# Tuning a nanobody against a sulfurtransferase

How does a binder grip a surface where greasy and charged side chains sit side by side? Covering a leucine or tryptophan is usually favorable, but covering an arginine or aspartate strips away water that the binder must replace with well-aimed polar groups. A largely helical site on the sulfurtransferase from Methylomonas sp. LL1 poses this problem.

The target sequence: MLMVDGVVLETSADGFLRDARQWDQKVAEELARSCGIELCPAHWEILLFIRDYYFQFQHLPNARMFASAIRKKLGEDKAGSRYLQKLFPDGPLKYACKLAGLPKPPTCL

The starting nanobody (VHH): QVQLVESGGGLVQAGGSLRLACIASGRTSSIYGYAWFRQAPGKEREFVAAIYSSVDLTYYGESVKGRFTISRDNAKNTVYLQMNRLKPEDTAVYFCAARLSSSGPITDPSSYDFWGQGTQVTVSS

A model of the two together, with the target as the first chain:
Amino acid sequence: MLMVDGVVLETSADGFLRDARQWDQKVAEELARSCGIELCPAHWEILLFIRDYYFQFQHLPNARMFASAIRKKLGEDKAGSRYLQKLFPDGPLKYACKLAGLPKPPTCL
Amino acid sequence: QVQLVESGGGLVQAGGSLRLACIASGRTSSIYGYAWFRQAPGKEREFVAAIYSSVDLTYYGESVKGRFTISRDNAKNTVYLQMNRLKPEDTAVYFCAARLSSSGPITDPSSYDFWGQGTQVTVSS
Repeated sequence: MLMVDGVVLETSADGFLRDARQWDQKVAEELARSCGIELCPAHWEILLFIRDYYFQFQHLPNARMFASAIRKKLGEDKAGSRYLQKLFPDGPLKYACKLAGLPKPPTCL
Repeated sequence: QVQLVESGGGLVQAGGSLRLACIASGRTSSIYGYAWFRQAPGKEREFVAAIYSSVDLTYYGESVKGRFTISRDNAKNTVYLQMNRLKPEDTAVYFCAARLSSSGPITDPSSYDFWGQGTQVTVSS
């Protein structure tokens, strides 16, 4: 469960928002706080981008598609694993989806 | 709540350029993003371009990519559409739209909460 402005929002056991349409800036900030992340403009452009991807295509990218889509839309320097791991430690796609209020991406390996 | 007023429409010859402006007023701090849509007579509203209010993220419809540029000036609460190399097929009423959330497809009119009244663009051959 996640509390934002006195409203309780449902999350999975590992902290993923159950309803992506309940997401807004305050929800994103509380999800990020629960992961020890302070959102900056670099985070926001990735979060908004992956939400646009999800709602436009009605599915999540895999990790390779995620990096490729970022490269095409935001540029080569923002698609690198070092850059993305700095913003989203311990699995950039997973944490980008979590903080963007999207479903948990399928786990490989 | 939020009002949007378009300006800059008019008659222009094919190959020419035109710049549209959309001035937002009211609770503009709640706006996630802006878009331009257009509607020709007898056709459905077509996505033209979109921009976020807080990040440099833009999208374009395939028919205008490379010819049109969306931009914003947050200090003036204004969004612009620069239209170059205009074609008669660009003739339409152009609408400015604003959305309060990112919970729908950016190209779908149903994702947008506020709309201007539109400005006519006519491209003569």

Every structure and binding outcome here comes from prediction, with nothing measured. Numbering runs sequentially along each chain, without an antibody scheme.

At the start, the nanobody's CDR2 loop covers target Trp44, Leu48, Phe49 and their charged neighbors. CDR3 reaches target Arg21, Arg51 and Asp52, and CDR1 meets target Gln25. Each step makes one substitution in the parent sequence, meaning the best nanobody so far, and is judged against it.

## Step 1: Tyr59His

Q: What happens when CDR2's Tyr59 becomes a smaller histidine?

A: Tyr59His is a far poorer predicted binder. Tyrosine hydrogen-bonds to target Asp52 and rests against both Asp52 and Lys73. Histidine hydrogen-bonds to each but loses the packing, and binder Tyr32 and Ser102 lose hydrogen bonds elsewhere. The larger ring may help seat the whole nanobody.

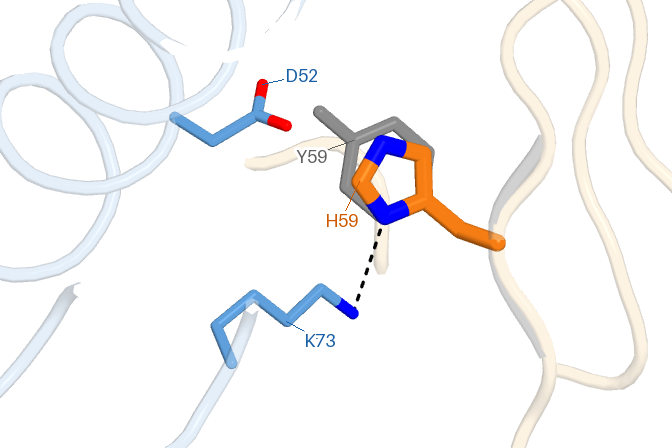
Tyr59His beside target Asp52 and Lys73, with the old binder overlaid on the new pose, the old side chain gray, the new one orange and target residues blue. Each close-up shows one of several predicted models, with close polar atoms joined by dashes; a bond that most other predictions lack is treated as absent in the text.

## Step 2: Ser103Asp

Q: How does a negative charge fare at position 103 in CDR3?

A: With Ser103Asp, the modelled interaction gets weaker. Aspartate stays against target Arg21 and turns serine's hydrogen bond with target Arg51 into a salt bridge. However, binder Ser102 loses its backbone bond to Arg51, and binder Tyr32 its bond to target Gln25. The bridge may not repay these losses and the cost of dehydrating a charge.

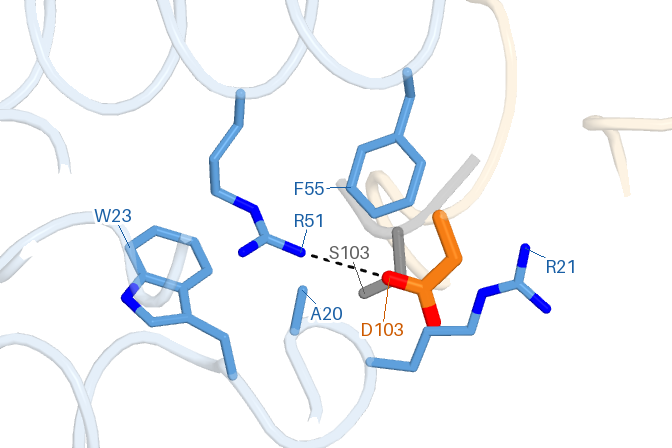
Ser103Asp with target Arg21, Arg51 and Phe55.

## Step 3: Ser103Asn

Q: What does a neutral amide do in the same place?

A: Ser103Asn is a better predicted binder and becomes the parent sequence. Asparagine keeps serine's contacts with target Arg21 and Arg51 and adds hydrogen bonding to Arg21, including its backbone. Binder Pro105 also settles against target Phe55. An amide both donates and accepts hydrogen bonds, which probably suits a spot offering backbone groups alongside arginine.

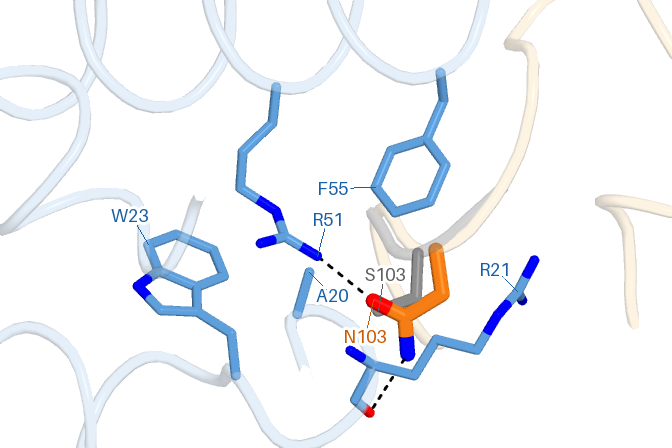
Ser103Asn among target Arg21, Arg51 and Phe55.

## Step 4: Val55Ile

Q: What comes of adding a carbon to Val55 in CDR2?

A: Val55Ile underperforms in silico. Isoleucine retains valine's contacts with target Trp44 and Glu45 and also reaches Leu48, while binder Pro105 shifts from target Phe55 to Gln56. These contacts do not clearly explain the decline.

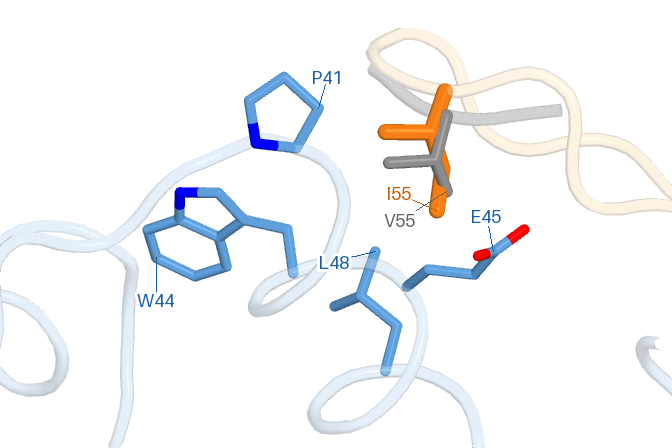
Val55Ile near target Pro41, Trp44, Glu45 and Leu48.

## Step 5: Asn103Gly

Q: What if CDR3 position 103 has no side chain?

A: Asn103Gly is expected to be a much weaker binder. Asparagine's hydrogen bonds to target Arg21 and Arg51 vanish, leaving glycine only grazing them, and binder Arg99 loses its salt bridge to target Asp52. Removing an anchor while adding flexibility plausibly loosens the loop.

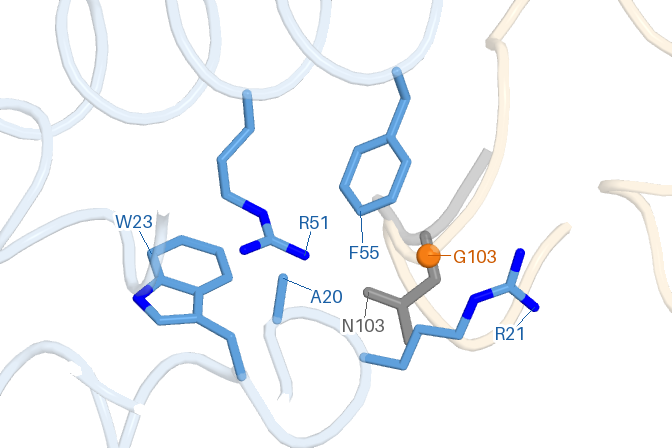
Asn103Gly with target Arg21, Arg51 and Phe55.

## Step 6: Tyr32Phe

Q: Does the hydroxyl of CDR1's Tyr32 matter?

A: Tyr32Phe leaves predicted binding about the same, so tyrosine stays. In this parent sequence, tyrosine only brushes target Trp23, Asp24, Gln25 and Leu48. Phenylalanine sits more closely against Trp23 and Leu48 without a clear benefit, suggesting that either ring will serve.

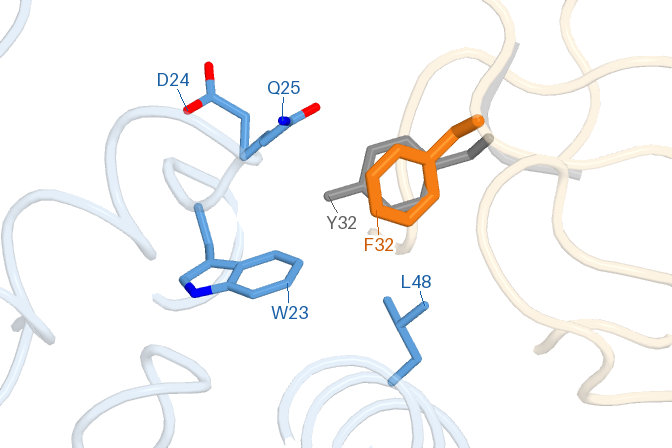
Tyr32Phe beside target Trp23, Asp24, Gln25 and Leu48.

## Step 7: Pro105Ser

Q: How does CDR3 respond when Pro105 becomes serine?

A: Pro105Ser weakens the modelled interaction. Proline lies against target Phe55, whereas serine hardly reaches Phe55 or Gln56. Proline offers the aromatic ring a nonpolar surface and restrains the loop's backbone, and either property could matter.

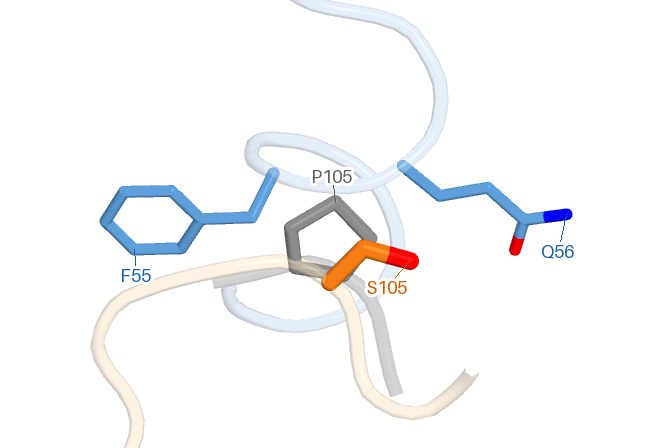
Pro105Ser next to target Phe55 and Gln56.

## Step 8: Leu57Phe

Q: What does an aromatic ring do in place of CDR2's Leu57?

A: Leu57Phe gives a poorer predicted binder. Leucine nestles among target Leu48, Phe49 and Lys73, while phenylalanine meets Glu45 and Leu48. Despite new contacts elsewhere, binder Tyr52 lets go of target Asp52, and binder Thr58 loses its backbone bond to target Lys73. The bulkier ring appears to displace CDR2.

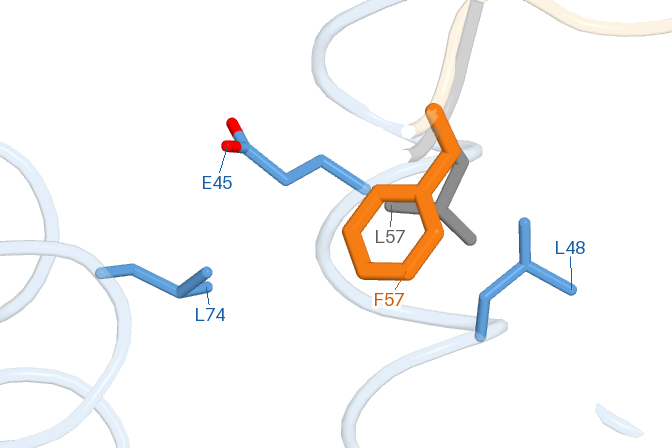
Leu57Phe with target Glu45, Leu48 and Leu74, the old binder overlaid on the new pose.

## Step 9: Ser54Thr

Q: Does adding a methyl group to CDR2's Ser54 change anything?

A: Ser54Thr performs about the same in silico and is not kept. Serine just skims target Leu48, and threonine makes no lasting contact. Both seem too short to engage the surface.

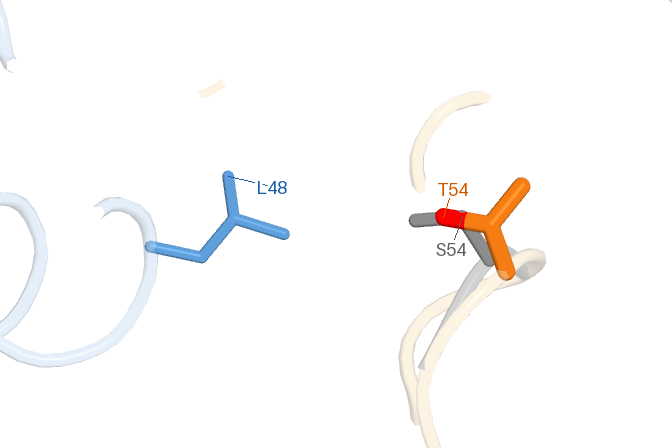
Ser54Thr near target Leu48.

## Step 10: Ser54Trp

Q: How does tryptophan fare at that position?

A: With Ser54Trp, the modelled interaction gets stronger. Where serine made only glancing contact, the indole spreads across target Gln25, Trp44 and Leu48, probably shielding nonpolar surface from water. The parent sequence now carries Trp54 along with Asn103.

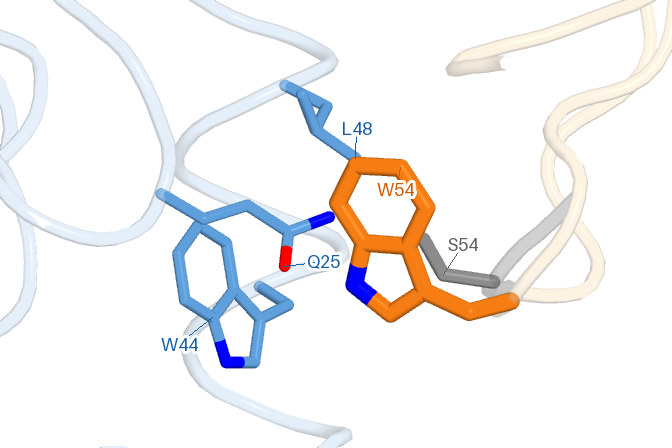
Ser54Trp with target Gln25, Trp44 and Leu48.

## Step 11: Trp54Ile

Q: What if the new Trp54 becomes an aliphatic isoleucine?

A: Trp54Ile is expected to be a weaker binder. Isoleucine still touches target Trp44 and Leu48 but gives up Gln25, and a new contact between binder Val55 and target Pro41 does not compensate. The indole's breadth seems to matter beyond simple hydrophobicity.

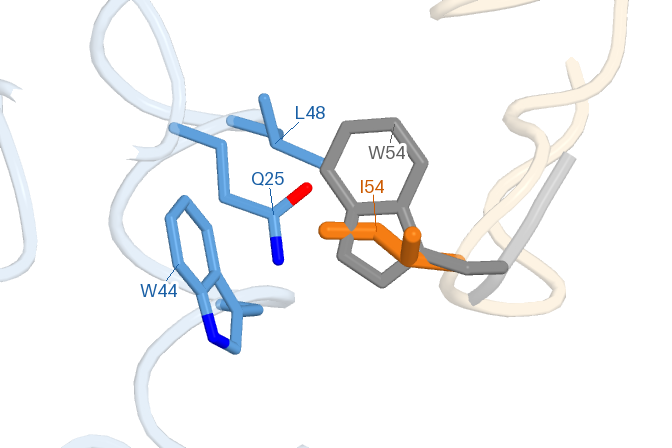
Trp54Ile beside target Gln25, Trp44 and Leu48.

## Step 12: Ser102Ala

Q: What follows from removing the hydroxyl of CDR3's Ser102?

A: Ser102Ala makes little difference to predicted binding, and serine remains. The side-chain hydrogen bond to target Arg51 disappears while the backbone one survives, so the hydroxyl looks dispensable.

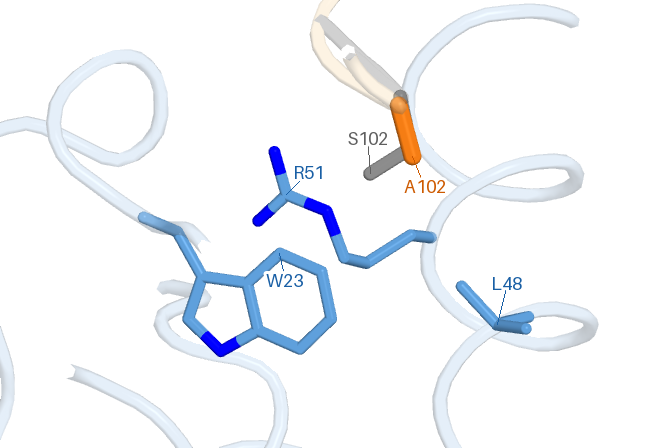
Ser102Ala near target Trp23, Leu48 and Arg51.

## Step 13: Gly33Ala

Q: What happens when Gly33 in CDR1 gains a methyl group?

A: Gly33Ala underperforms the parent sequence in silico. Neither residue makes steady target contact, so the effect is presumably indirect. Binder Tyr52 disengages from target Asp52, and binder Tyr32 loses its bond to the target Gln25 backbone, although binder Tyr32 and Leu57 gain other contacts. Glycine may leave room that neighboring side chains need.

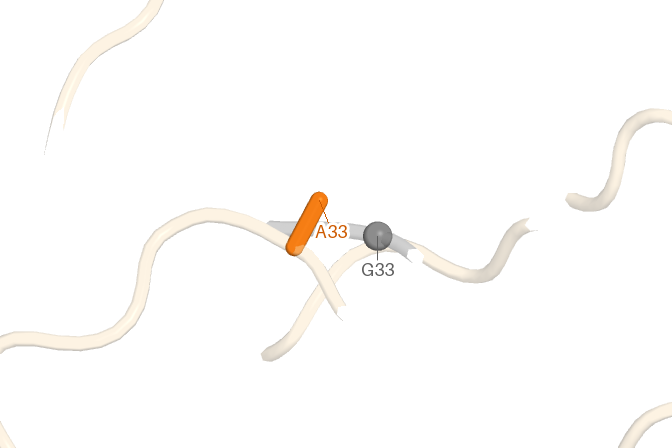
Gly33Ala, with no target residue close enough to draw.

## Step 14: Thr107Asn

Q: How does asparagine compare with threonine at CDR3 position 107?

A: Thr107Asn leaves the modelled interaction essentially unchanged and is not carried forward. In this background neither side chain holds on to the target, which fits a tolerated exchange of small polar residues.

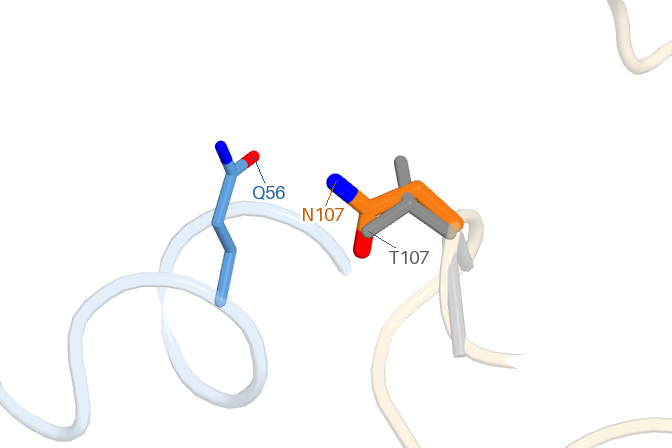
Thr107Asn near target Gln56.

## Step 15: Ser102Val

Q: What does a branched, nonpolar residue do at CDR3 position 102?

A: Ser102Val roughly ties in silico, so the parent sequence stands. Valine loses the hydroxyl's bond to target Arg51, keeps the backbone bond and leans on target Trp23 and Arg51. Elsewhere, binder Val55 and Ile106 gain contacts while Trp54 slips off target Gln25. As with alanine, the backbone bond may be what counts.

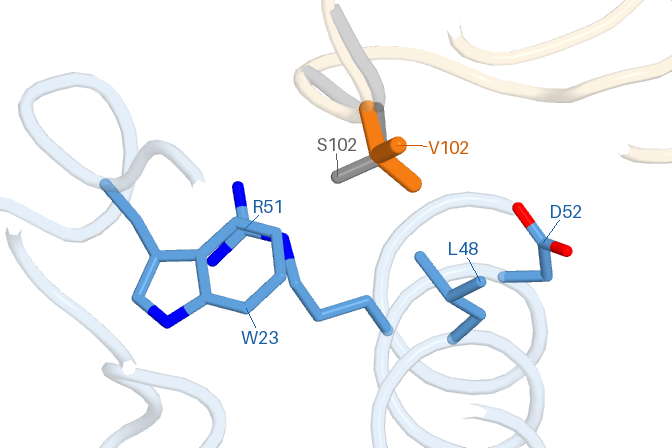
Ser102Val with target Trp23, Leu48, Arg51 and Asp52.

## Step 16: Ile106Phe

Q: What is the effect of enlarging CDR3's Ile106 to phenylalanine?

A: Ile106Phe is a poorer predicted binder. Isoleucine scarcely meets target Asp52, whereas phenylalanine presses against Asp52 and Gln56 and bonds to Gln56 through its backbone. Binder Ser102, however, loses its backbone bond to target Arg51. That loss, or covering polar groups with a nonpolar ring, may outweigh the gains.

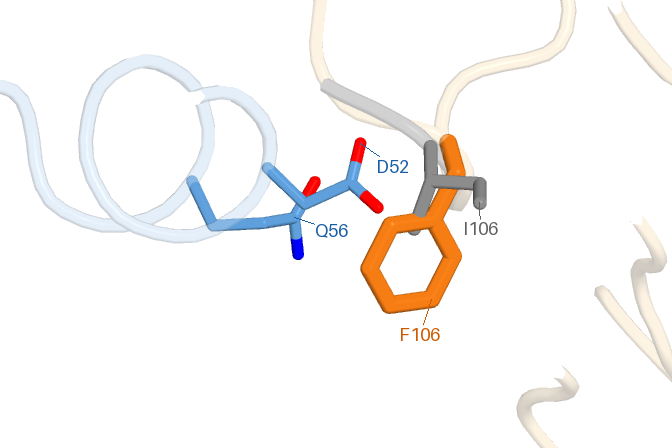
Ile106Phe beside target Asp52 and Gln56.

## Step 17: Asn103Gly

Q: How does glycine at 103 behave now that the binder has Trp54?

A: Asn103Gly again makes the modelled interaction far weaker. The hydrogen bonds to target Arg21 and Arg51 go, and losses spread to binder Tyr32, Tyr52 and Leu57. Tryptophan in CDR2 apparently cannot replace the CDR3 anchor.

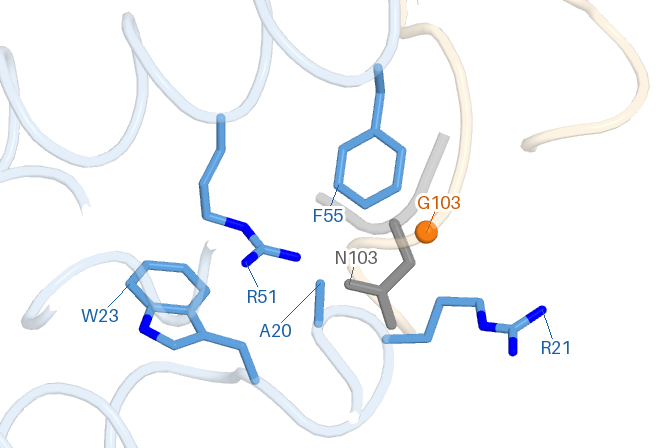
Asn103Gly among target Arg21, Trp23, Arg51 and Phe55.

## Step 18: Asn103Asp

Q: What if binder Asn103 keeps its shape but gains a charge?

A: Asn103Asp is expected to bind more weakly. Aspartate forms a salt bridge with target Arg51, stays against target Arg21 and bonds to it through its own backbone. It loses asparagine's bond to the Arg21 backbone, plausibly because a carboxylate lacks the amide's donor. As in step 2, binder Ser102 also loses its backbone bond to Arg51.

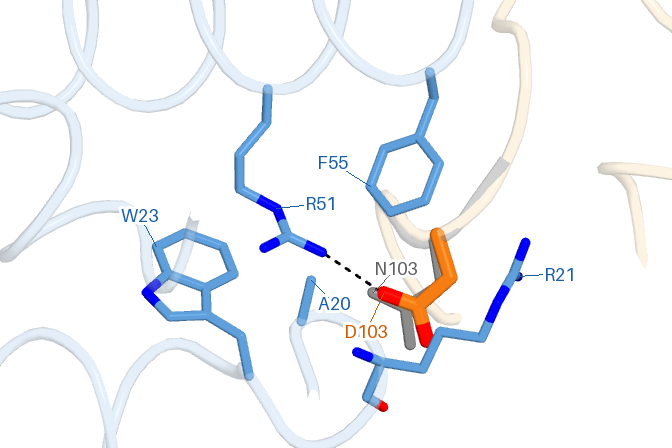
Asn103Asp with target Arg21, Arg51 and Phe55.

## Step 19: Tyr52Lys

Q: How does a positive charge fare in place of CDR2's Tyr52?

A: Tyr52Lys is a comparable predicted binder and is not adopted. Tyrosine lies against target Leu48 and Asp52 and hydrogen-bonds to the latter, while lysine trades all this for a salt bridge to Asp52. Binder Ser102 loses its backbone bond to target Arg51, but Val55, Pro105 and Thr107 of the binder gain contacts. The changes may simply cancel.

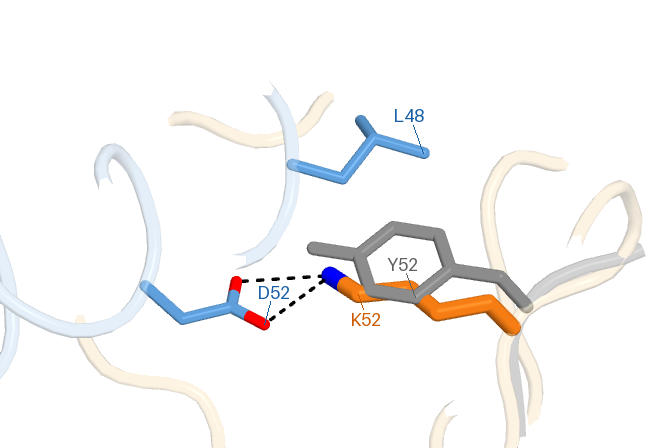
Tyr52Lys next to target Leu48 and Asp52.

## The final design: Ser54Trp and Ser103Asn

The best design is the one from step 10: QVQLVESGGGLVQAGGSLRLACIASGRTSSIYGYAWFRQAPGKEREFVAAIYSWVDLTYYGESVKGRFTISRDNAKNTVYLQMNRLKPEDTAVYFCAARLSSNGPITDPSSYDFWGQGTQVTVSS

With Ser54Trp and Ser103Asn together, it is a far better predicted binder than the starting nanobody, and its interface is modelled with confidence.

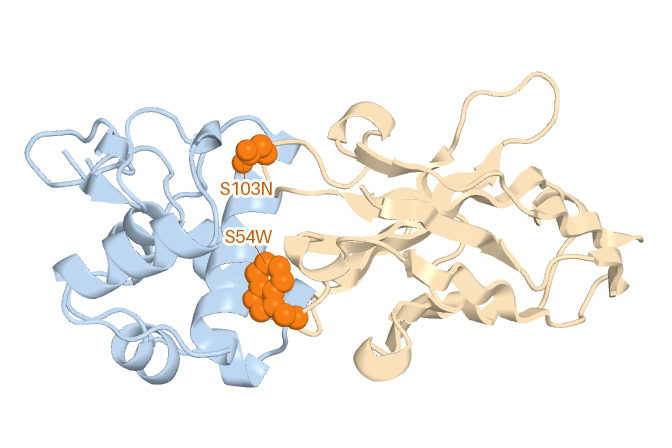
The final complex, with the target pale blue, the binder pale orange and the Ser54Trp and Ser103Asn side chains as orange spheres.

## What this target wants from a binder

The predictions favor a neutral amide at binder position 103, where asparagine links target Arg51 and the Arg21 backbone. Serine and aspartate do less well, and glycine does far worse. At binder position 54 they favor a broad aromatic, with tryptophan spanning target Gln25, Trp44 and Leu48.

Around these anchors, the models prefer the binder's existing fit: valine at 55 against target Trp44, leucine at 57 against target Phe49, tyrosine at 59 across target Asp52 and Lys73, and proline at 105 against target Phe55. Target Asp52 also appears to want polar partners, supplied by binder Arg99 and either tyrosine or lysine at 52. Binder positions 32, 102 and 107 tolerate the substitutions tried.

The predictions argue against extra bulk at binder positions 33, 55, 57 and 106, and against shrinking Trp54 or Tyr59. A new salt bridge or added contact is no guarantee of stronger predicted binding: both retained substitutions add interactions while leaving the existing ones in place.